Biochemist: The target is the Pokkenvirus tail assembly chaperone: MQDHVKKHYFIACGQVAWRRSADSDVLQVVPANSVAAFDEPFIRQFNLAQINASLVNNVGSLIGEEIDPTLVAGVTIMSISSLGYMSEEQFRAQPNGAVLAQEIRGQIDAAEAAEAAAADQAERA

The starting antibody Fv, numbered sequentially along each chain, is: VH: EVQLQQSGAEVVRSGASVKLSCTASGFTLTDYLVHWVKQRPEKGLEWIGWINMGGKARYVPKFQGKATMTADTSSNTAYLQLSSLTSEDTAVYYCNALRTRFLDMKSYWGQGTLVTVSA VL: DIVMTQSQKFMSTSVGDRVSITCKASQNILVNLAWYQQKPGQSPKLMIYSLIDRATGVPDRFTGSGSGTDFTLTISNMQSEDLADYFCQQDYLYPYTFGAGTKLELK

In silico complex, binder last:
Amino acid sequence: MQDHVKKHYFIACGQVAWRRSADSDVLQVVPANSVAAFDEPFIRQFNLAQINASLVNNVGSLIGEEIDPTLVAGVTIMSISSLGYMSEEQFRAQPNGAVLAQEIRGQIDAAEAAEAAAADQAERA
Amino acid sequence: EVQLQQSGAEVVRSGASVKLSCTASGFTLTDYLVHWVKQRPEKGLEWIGWINMGGKARYVPKFQGKATMTADTSSNTAYLQLSSLTSEDTAVYYCNALRTRFLDMKSYWGQGTLVTVSA
Amino acid sequence: DIVMTQSQKFMSTSVGDRVSITCKASQNILVNLAWYQQKPGQSPKLMIYSLIDRATGVPDRFTGSGSGTDFTLTISNMQSEDLADYFCQQDYLYPYTFGAGTKLELK
Repeated sequence: MQDHVKKHYFIACGQVAWRRSADSDVLQVVPANSVAAFDEPFIRQFNLAQINASLVNNVGSLIGEEIDPTLVAGVTIMSISSLGYMSEEQFRAQPNGAVLAQEIRGQIDAAEAAEAAAADQAERA
Repeated sequence: EVQLQQSGAEVVRSGASVKLSCTASGFTLTDYLVHWVKQRPEKGLEWIGWINMGGKARYVPKFQGKATMTADTSSNTAYLQLSSLTSEDTAVYYCNALRTRFLDMKSYWGQGTLVTVSA
Repeated sequence: DIVMTQSQKFMSTSVGDRVSITCKASQNILVNLAWYQQKPGQSPKLMIYSLIDRATGVPDRFTGSGSGTDFTLTISNMQSEDLADYFCQQDYLYPYTFGAGTKLELK
């Protein structure tokens, strides 16, 4: 009953450069991404190592070829973006159209209330 | 409900073939690699290979010629065919769907299919 | 192929103990290590991936550690439901390989 535990989701995007053989001077360069879920809201040095390893594995899966990791010349992380703080159930949930419409209306109402409050505050000054 | 459902136990004669199935419900296999794993008592877990839903497959060398993996995207099902069965093929066979492009390593295991090879 | 070695095939333990299960890789596999739990008649269950990360629903008494070639799964405050076989697995170099397993038993 702990599948509702929330984590901080990130998406990392980067490029993997590797050689097809030890004797080749030609680098293959393929973009890749990886989604990660961590307990903390920030990325530590160890997490960068995990992301690098994941990007290498994801290229192999993407192109359907075996990549020898000892022939990887480099991994360049180009961006890491937050996807939010959520449970796995929330991450995987398919949006319901009616629920989504209600959530958007609530966001609009909250923004309008914030504008009204800000306008009232300014008048009192 | 999210699950991988495997086909039922098989008792087959030596020299015959068998085809096992692994069907996902509650999710699609399009972002997964389906791995097949053989387990015999006291022999541990042996990796057979993987297949993606596009039909690209990779085999461990000892299983080339023994195993044939296929996939059917429309039925969300992966298959493992074992040919020229011998007593060494008696085992539980698991499918394991491993999500690609995710560090969080989401995976689902089927319940296993017992294959028993008789003389 | 990368050989994953679990030198202890059996370990005796008691409820409440701290248990450490070791795994050694035949070459550096960076952070590409997972731990699986298997109970009799059940399929394997992913416990730890990417060296230290717990899979969904895994209690925090399970901790992965190590580096490069030497890895440890630690169970603090061992519970009766933790009695199972534990396998390490590398996903560094194809084909991925498993250790032979370590079975936890009650003393």

Where do they meet?

Structural biologist: The heavy-chain CDR3 lies along the target strand around V35, near target E88 and R92. The light chain covers the target's helix around F46 and Q50 and its E66–P69 loop. All structures and outcomes here are predicted, not measured, and real binding may differ.

Biochemist: Heavy-chain Y108 grazes target R92, and light-chain L51 rests on target F46. Tell me what heavy-chain Y108V + light-chain L51F does to affinity.

Structural biologist: Lowers it, in the prediction. No reliable pose emerges, so contacts cannot explain the loss.

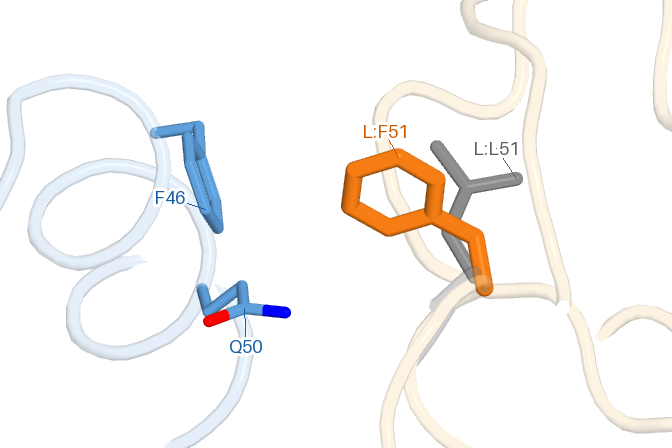
Light-chain L51F beside target F46 and Q50, with the old side chain gray, the new one orange and target residues blue. These views use one predicted model apiece and draw its polar contacts as dashes; the text counts only contacts that most of the models share.

Biochemist: Heavy-chain R58 brushes target G64 and E65, while light-chain R54's backbone hydrogen-bonds to target K7. Is heavy-chain R58G + light-chain R54G an upgrade?

Structural biologist: No, a predicted downgrade, with an uncertain pose. Glycines might loosen these loops, or the lost charges might matter.

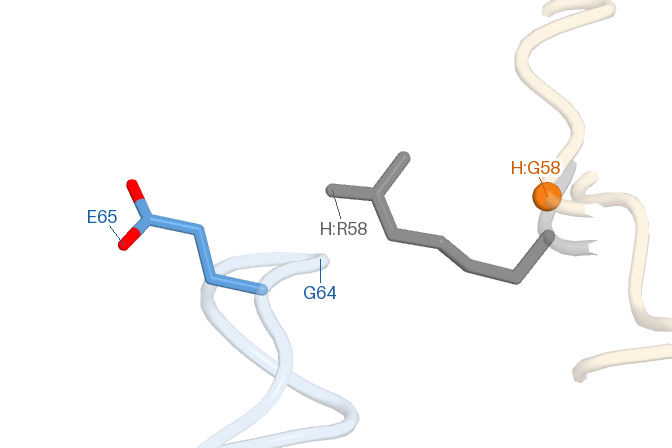
Heavy-chain R58G laid onto the earlier pose, near target G64 and E65.

Biochemist: Heavy-chain K106 lies against target E88, near the similarly charged target R92. Is K106R harmful or helpful?

Structural biologist: Helpful, as modelled, and it becomes the running best. Arginine keeps the packing and adds a salt bridge to target E88, probably because its broad charged end reaches the carboxylate better.

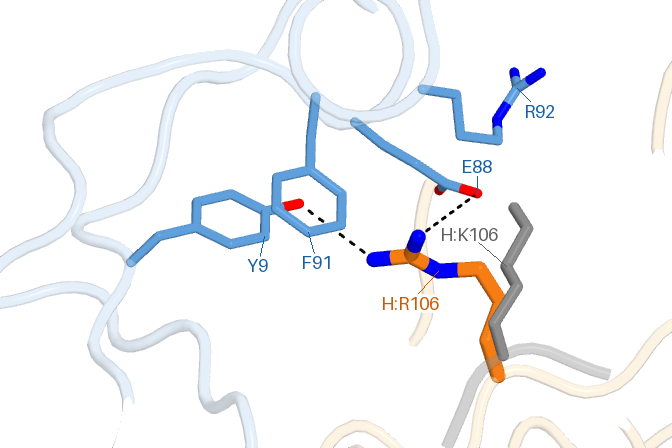
Heavy-chain K106R among target Y9, E88, F91 and R92.

Biochemist: Heavy-chain K56 touches target G64, and light-chain V31 nestles against target F46, A49 and Q50. What does heavy-chain K56R + light-chain V31F do to affinity?

Structural biologist: Lowers predicted affinity sharply, leaving no dependable pose. Phenylalanine may crowd the helix, but this round cannot separate the substitutions.

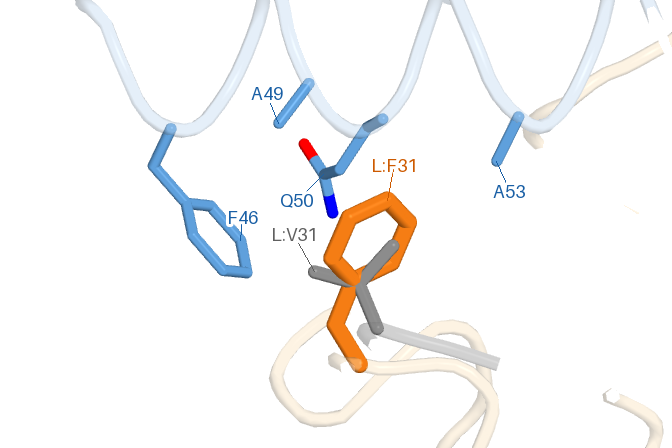
Light-chain V31F beside target F46, A49, Q50 and A53.

Biochemist: Light-chain L51 and L93 contact target F46 and P69, respectively. Is light-chain L51M + L93K an upgrade?

Structural biologist: Yes, a computed upgrade, and both carry forward. Each keeps its packing, and the lysine adds a salt bridge to target D68. Heavy-chain R106 also sits farther from target R92. Complementing the acidic loop plausibly helps, though methionine may contribute.

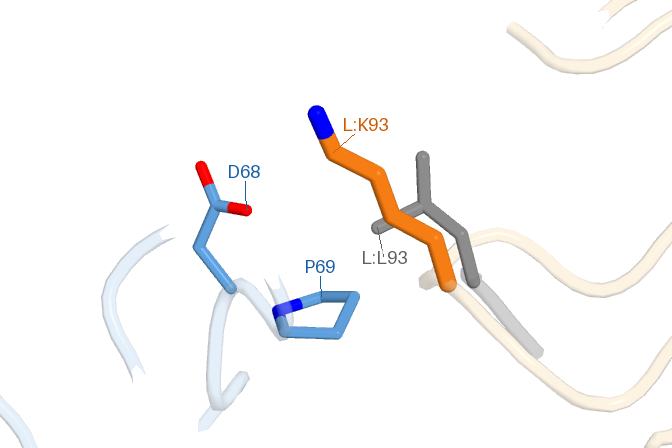
Light-chain L93K with target D68 and P69.

Biochemist: Heavy-chain L103 pairs backbones with target V35 and packs against target A36, F38, Q50, I51 and S54. Light-chain Y96 skims target N57. Is heavy-chain L103M + light-chain Y96E harmful or helpful?

Structural biologist: Very harmful, by prediction, with no trustworthy pose. Methionine may fit leucine's pocket poorly, or glutamate may bring an unpaired charge to the interface.

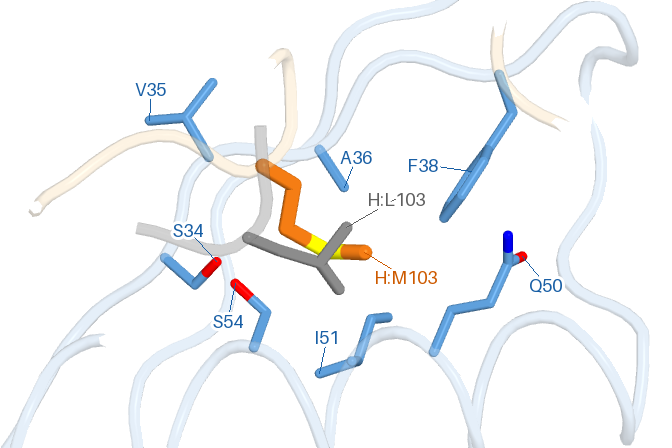
Heavy-chain L103M amid target V35, A36, F38, Q50, I51 and S54.

Biochemist: Heavy-chain D104 sits near another acid, target E88. Tell me what D104I does to affinity.

Structural biologist: It is expected to lower it. Yet isoleucine contacts target Y9, V35, A36 and A37 and makes a backbone hydrogen bond with that valine. Heavy-chain R106 approaches target R92 again, but the contacts don't clearly explain the decline.

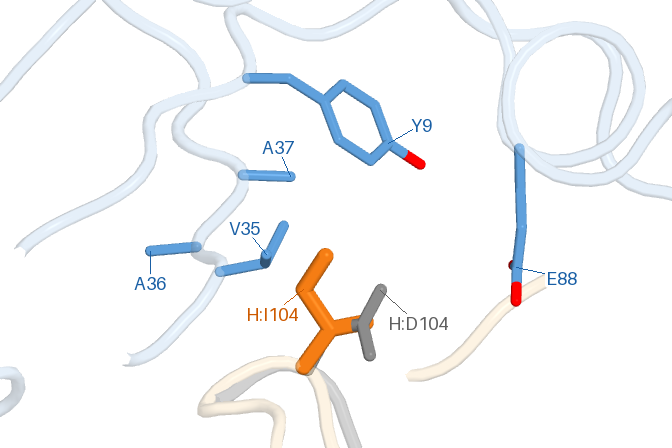
Heavy-chain D104I with target Y9, V35, A36, A37 and E88.

Biochemist: Heavy-chain K56 now just reaches target I63, and light-chain D53 hydrogen-bonds to target Q50. Is heavy-chain K56R + light-chain D53E an upgrade?

Structural biologist: Yes, a predicted upgrade, and both join the running best. Arginine rests on target G64 and hydrogen-bonds to its backbone. Glutamate keeps the bond to target Q50 and packs against it and target F38, although light-chain S50 loses a hydrogen bond to that glutamine. Longer reach may help at either position.

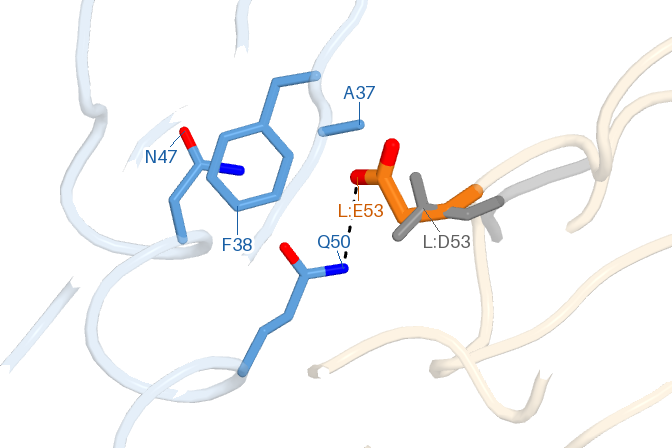
Light-chain D53E near target A37, F38, N47 and Q50.

Biochemist: Light-chain Y94 leans on target E66. Is Y94K harmful or helpful?

Structural biologist: Harmful, as computed. Lysine touches target E66 without forming a salt bridge, while heavy-chain R58 trades its own bridge there for a hydrogen bond to target G64's backbone. The added charge may displace an existing partner.

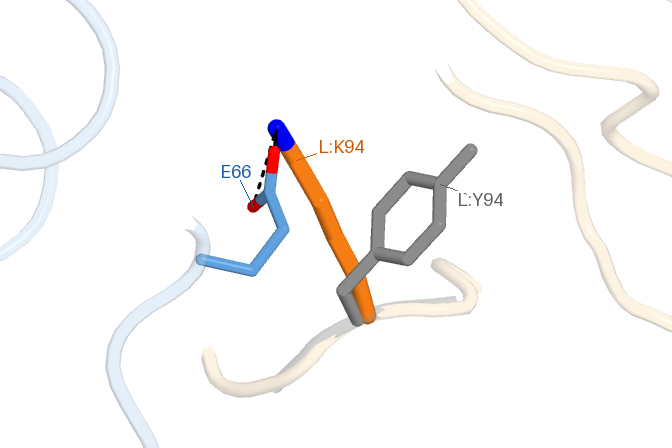
Light-chain Y94K beside target E66.

Biochemist: Heavy-chain R101 pairs backbones with target V35, and light-chain N32 lightly touches target A53 and N57. What does heavy-chain R101E + light-chain N32Q do to affinity?

Structural biologist: Lowers modelled affinity. The pairing survives and glutamine settles against target A53, but heavy-chain L103 loses its backbone hydrogen bond to target S34. The charge reversal may disturb the loop.

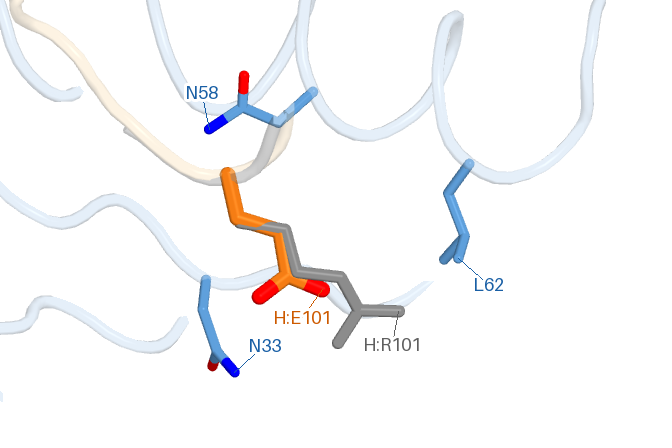
Heavy-chain R101E near target N33, N58 and L62.

Biochemist: Is heavy-chain R101E alone an upgrade, starting from that same pairing with target V35?

Structural biologist: No, a large predicted downgrade. Glutamate forms a salt bridge with target R92 in a shifted pose. Heavy-chain L103 loses its backbone bonds to target S34 and V35, and heavy-chain W50 leaves target G64. The new bridge seems a poor exchange for strand pairing.

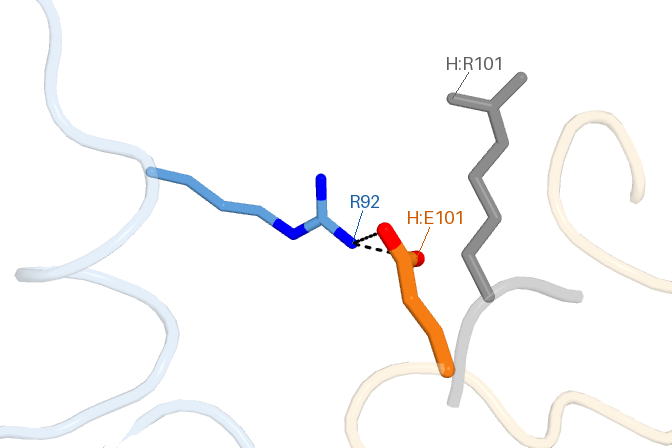
Heavy-chain R101E near target R92, with the old binder laid onto the new pose.

Biochemist: Heavy-chain D104 now grazes target V35, while light-chain V31 still meets target F46, A49 and Q50. Is heavy-chain D104I + light-chain V31F harmful or helpful?

Structural biologist: Very harmful, the prediction says. Isoleucine reaches target A37 and phenylalanine adds target A53, but heavy-chain L103 loses target I51 and light-chain M51 loses target F46. Extra bulk may pry neighbouring contacts apart.

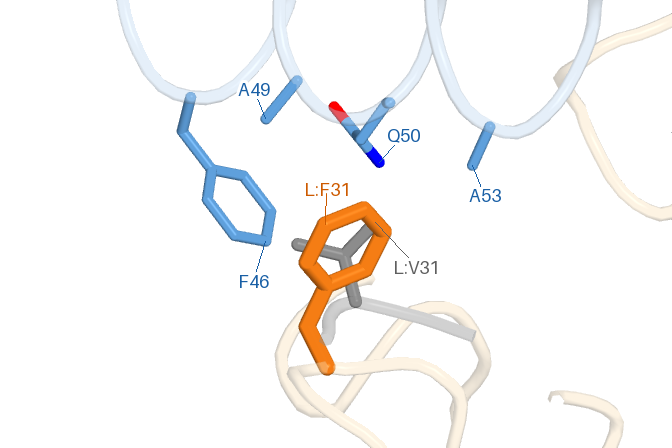
Light-chain V31F with target F46, A49, Q50 and A53.

Biochemist: Heavy-chain T30 has no lasting target contact. Tell me what T30S does to affinity.

Structural biologist: Leaves predicted affinity about unchanged, so threonine stays. Serine makes no steady contact either. Heavy-chain R58 again swaps target E66 for G64, so that swap alone probably doesn't explain the light-chain Y94K result.

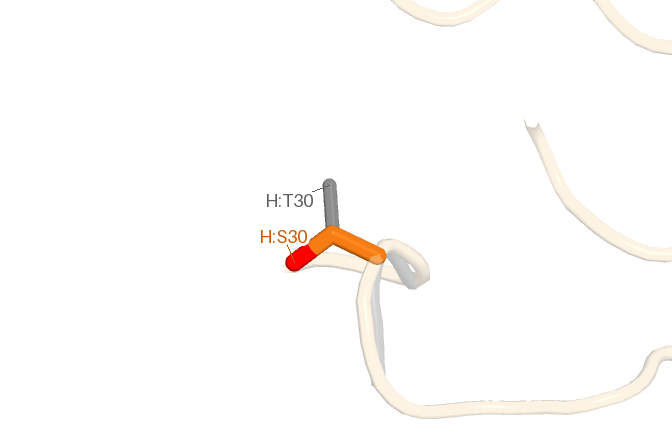
Heavy-chain T30S, with no target residue close enough to draw.

Biochemist: Given heavy-chain D104's faint contact with target V35, is D104I alone an upgrade on the current running best?

Structural biologist: No, a steep computed downgrade. Isoleucine meets target K7 and A37, while heavy-chain W50 loses target G64 and light-chain R54 loses its backbone bond to target K7. With different contacts but a loss each time, isoleucine may simply suit this loop less than aspartate does.

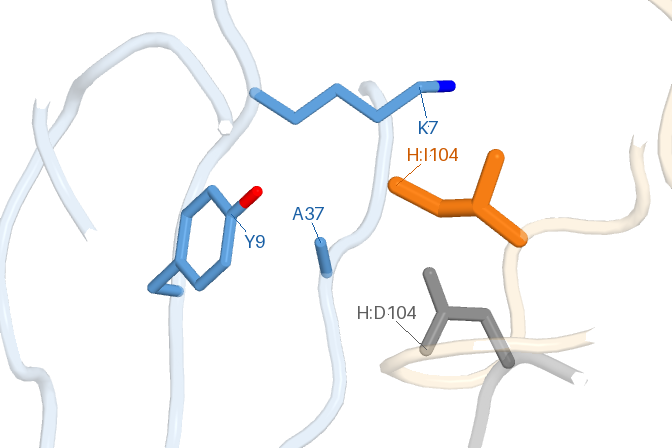
Heavy-chain D104I near target K7, Y9 and A37.

Biochemist: Which design is best overall?

Structural biologist: The one with heavy-chain K56R + K106R and light-chain L51M + D53E + L93K. It is predicted to be far better than the start, with moderate confidence in its interface: VH: EVQLQQSGAEVVRSGASVKLSCTASGFTLTDYLVHWVKQRPEKGLEWIGWINMGGRARYVPKFQGKATMTADTSSNTAYLQLSSLTSEDTAVYYCNALRTRFLDMRSYWGQGTLVTVSA VL: DIVMTQSQKFMSTSVGDRVSITCKASQNILVNLAWYQQKPGQSPKLMIYSMIERATGVPDRFTGSGSGTDFTLTISNMQSEDLADYFCQQDYKYPYTFGAGTKLELK

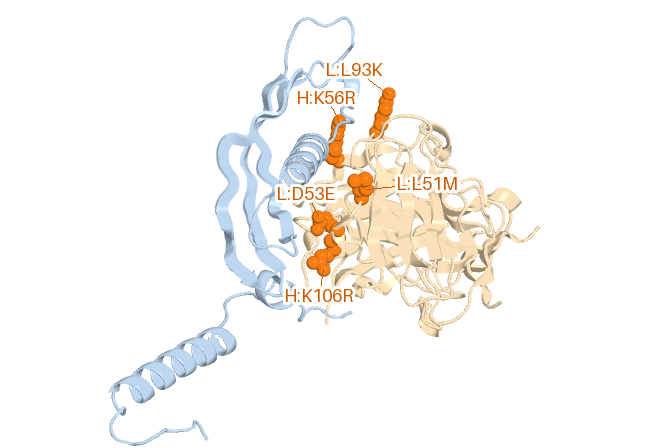
The final complex, with the target pale blue, the binder pale orange and the substituted side chains as orange spheres.

Biochemist: What does this target want from a binder?

Structural biologist: The predictions favor heavy-chain R101 and L103 pairing backbones with target V35, with the leucine tucked between strand and helix and aromatic heavy-chain F102 against target F91. Hydrophobic light-chain V31, M51 and I52 cover target F46, while light-chain E53 hydrogen-bonds to target Q50.

Around that core, they favor long, positive side chains: heavy-chain R99 and R106 at target E88, heavy-chain R58 at target E66, heavy-chain R56 at target G64's backbone, and light-chain K93 at target D68. Of the retained substitutions, only heavy-chain K106R shows its benefit in isolation.

They disfavor glutamate at heavy-chain 101, isoleucine at heavy-chain 104 and lysine at light-chain 94. Phenylalanine at light-chain 31 is also suspect, though it never appears alone. Added contacts tend not to pay when they disturb the strand pairing or the packing around it.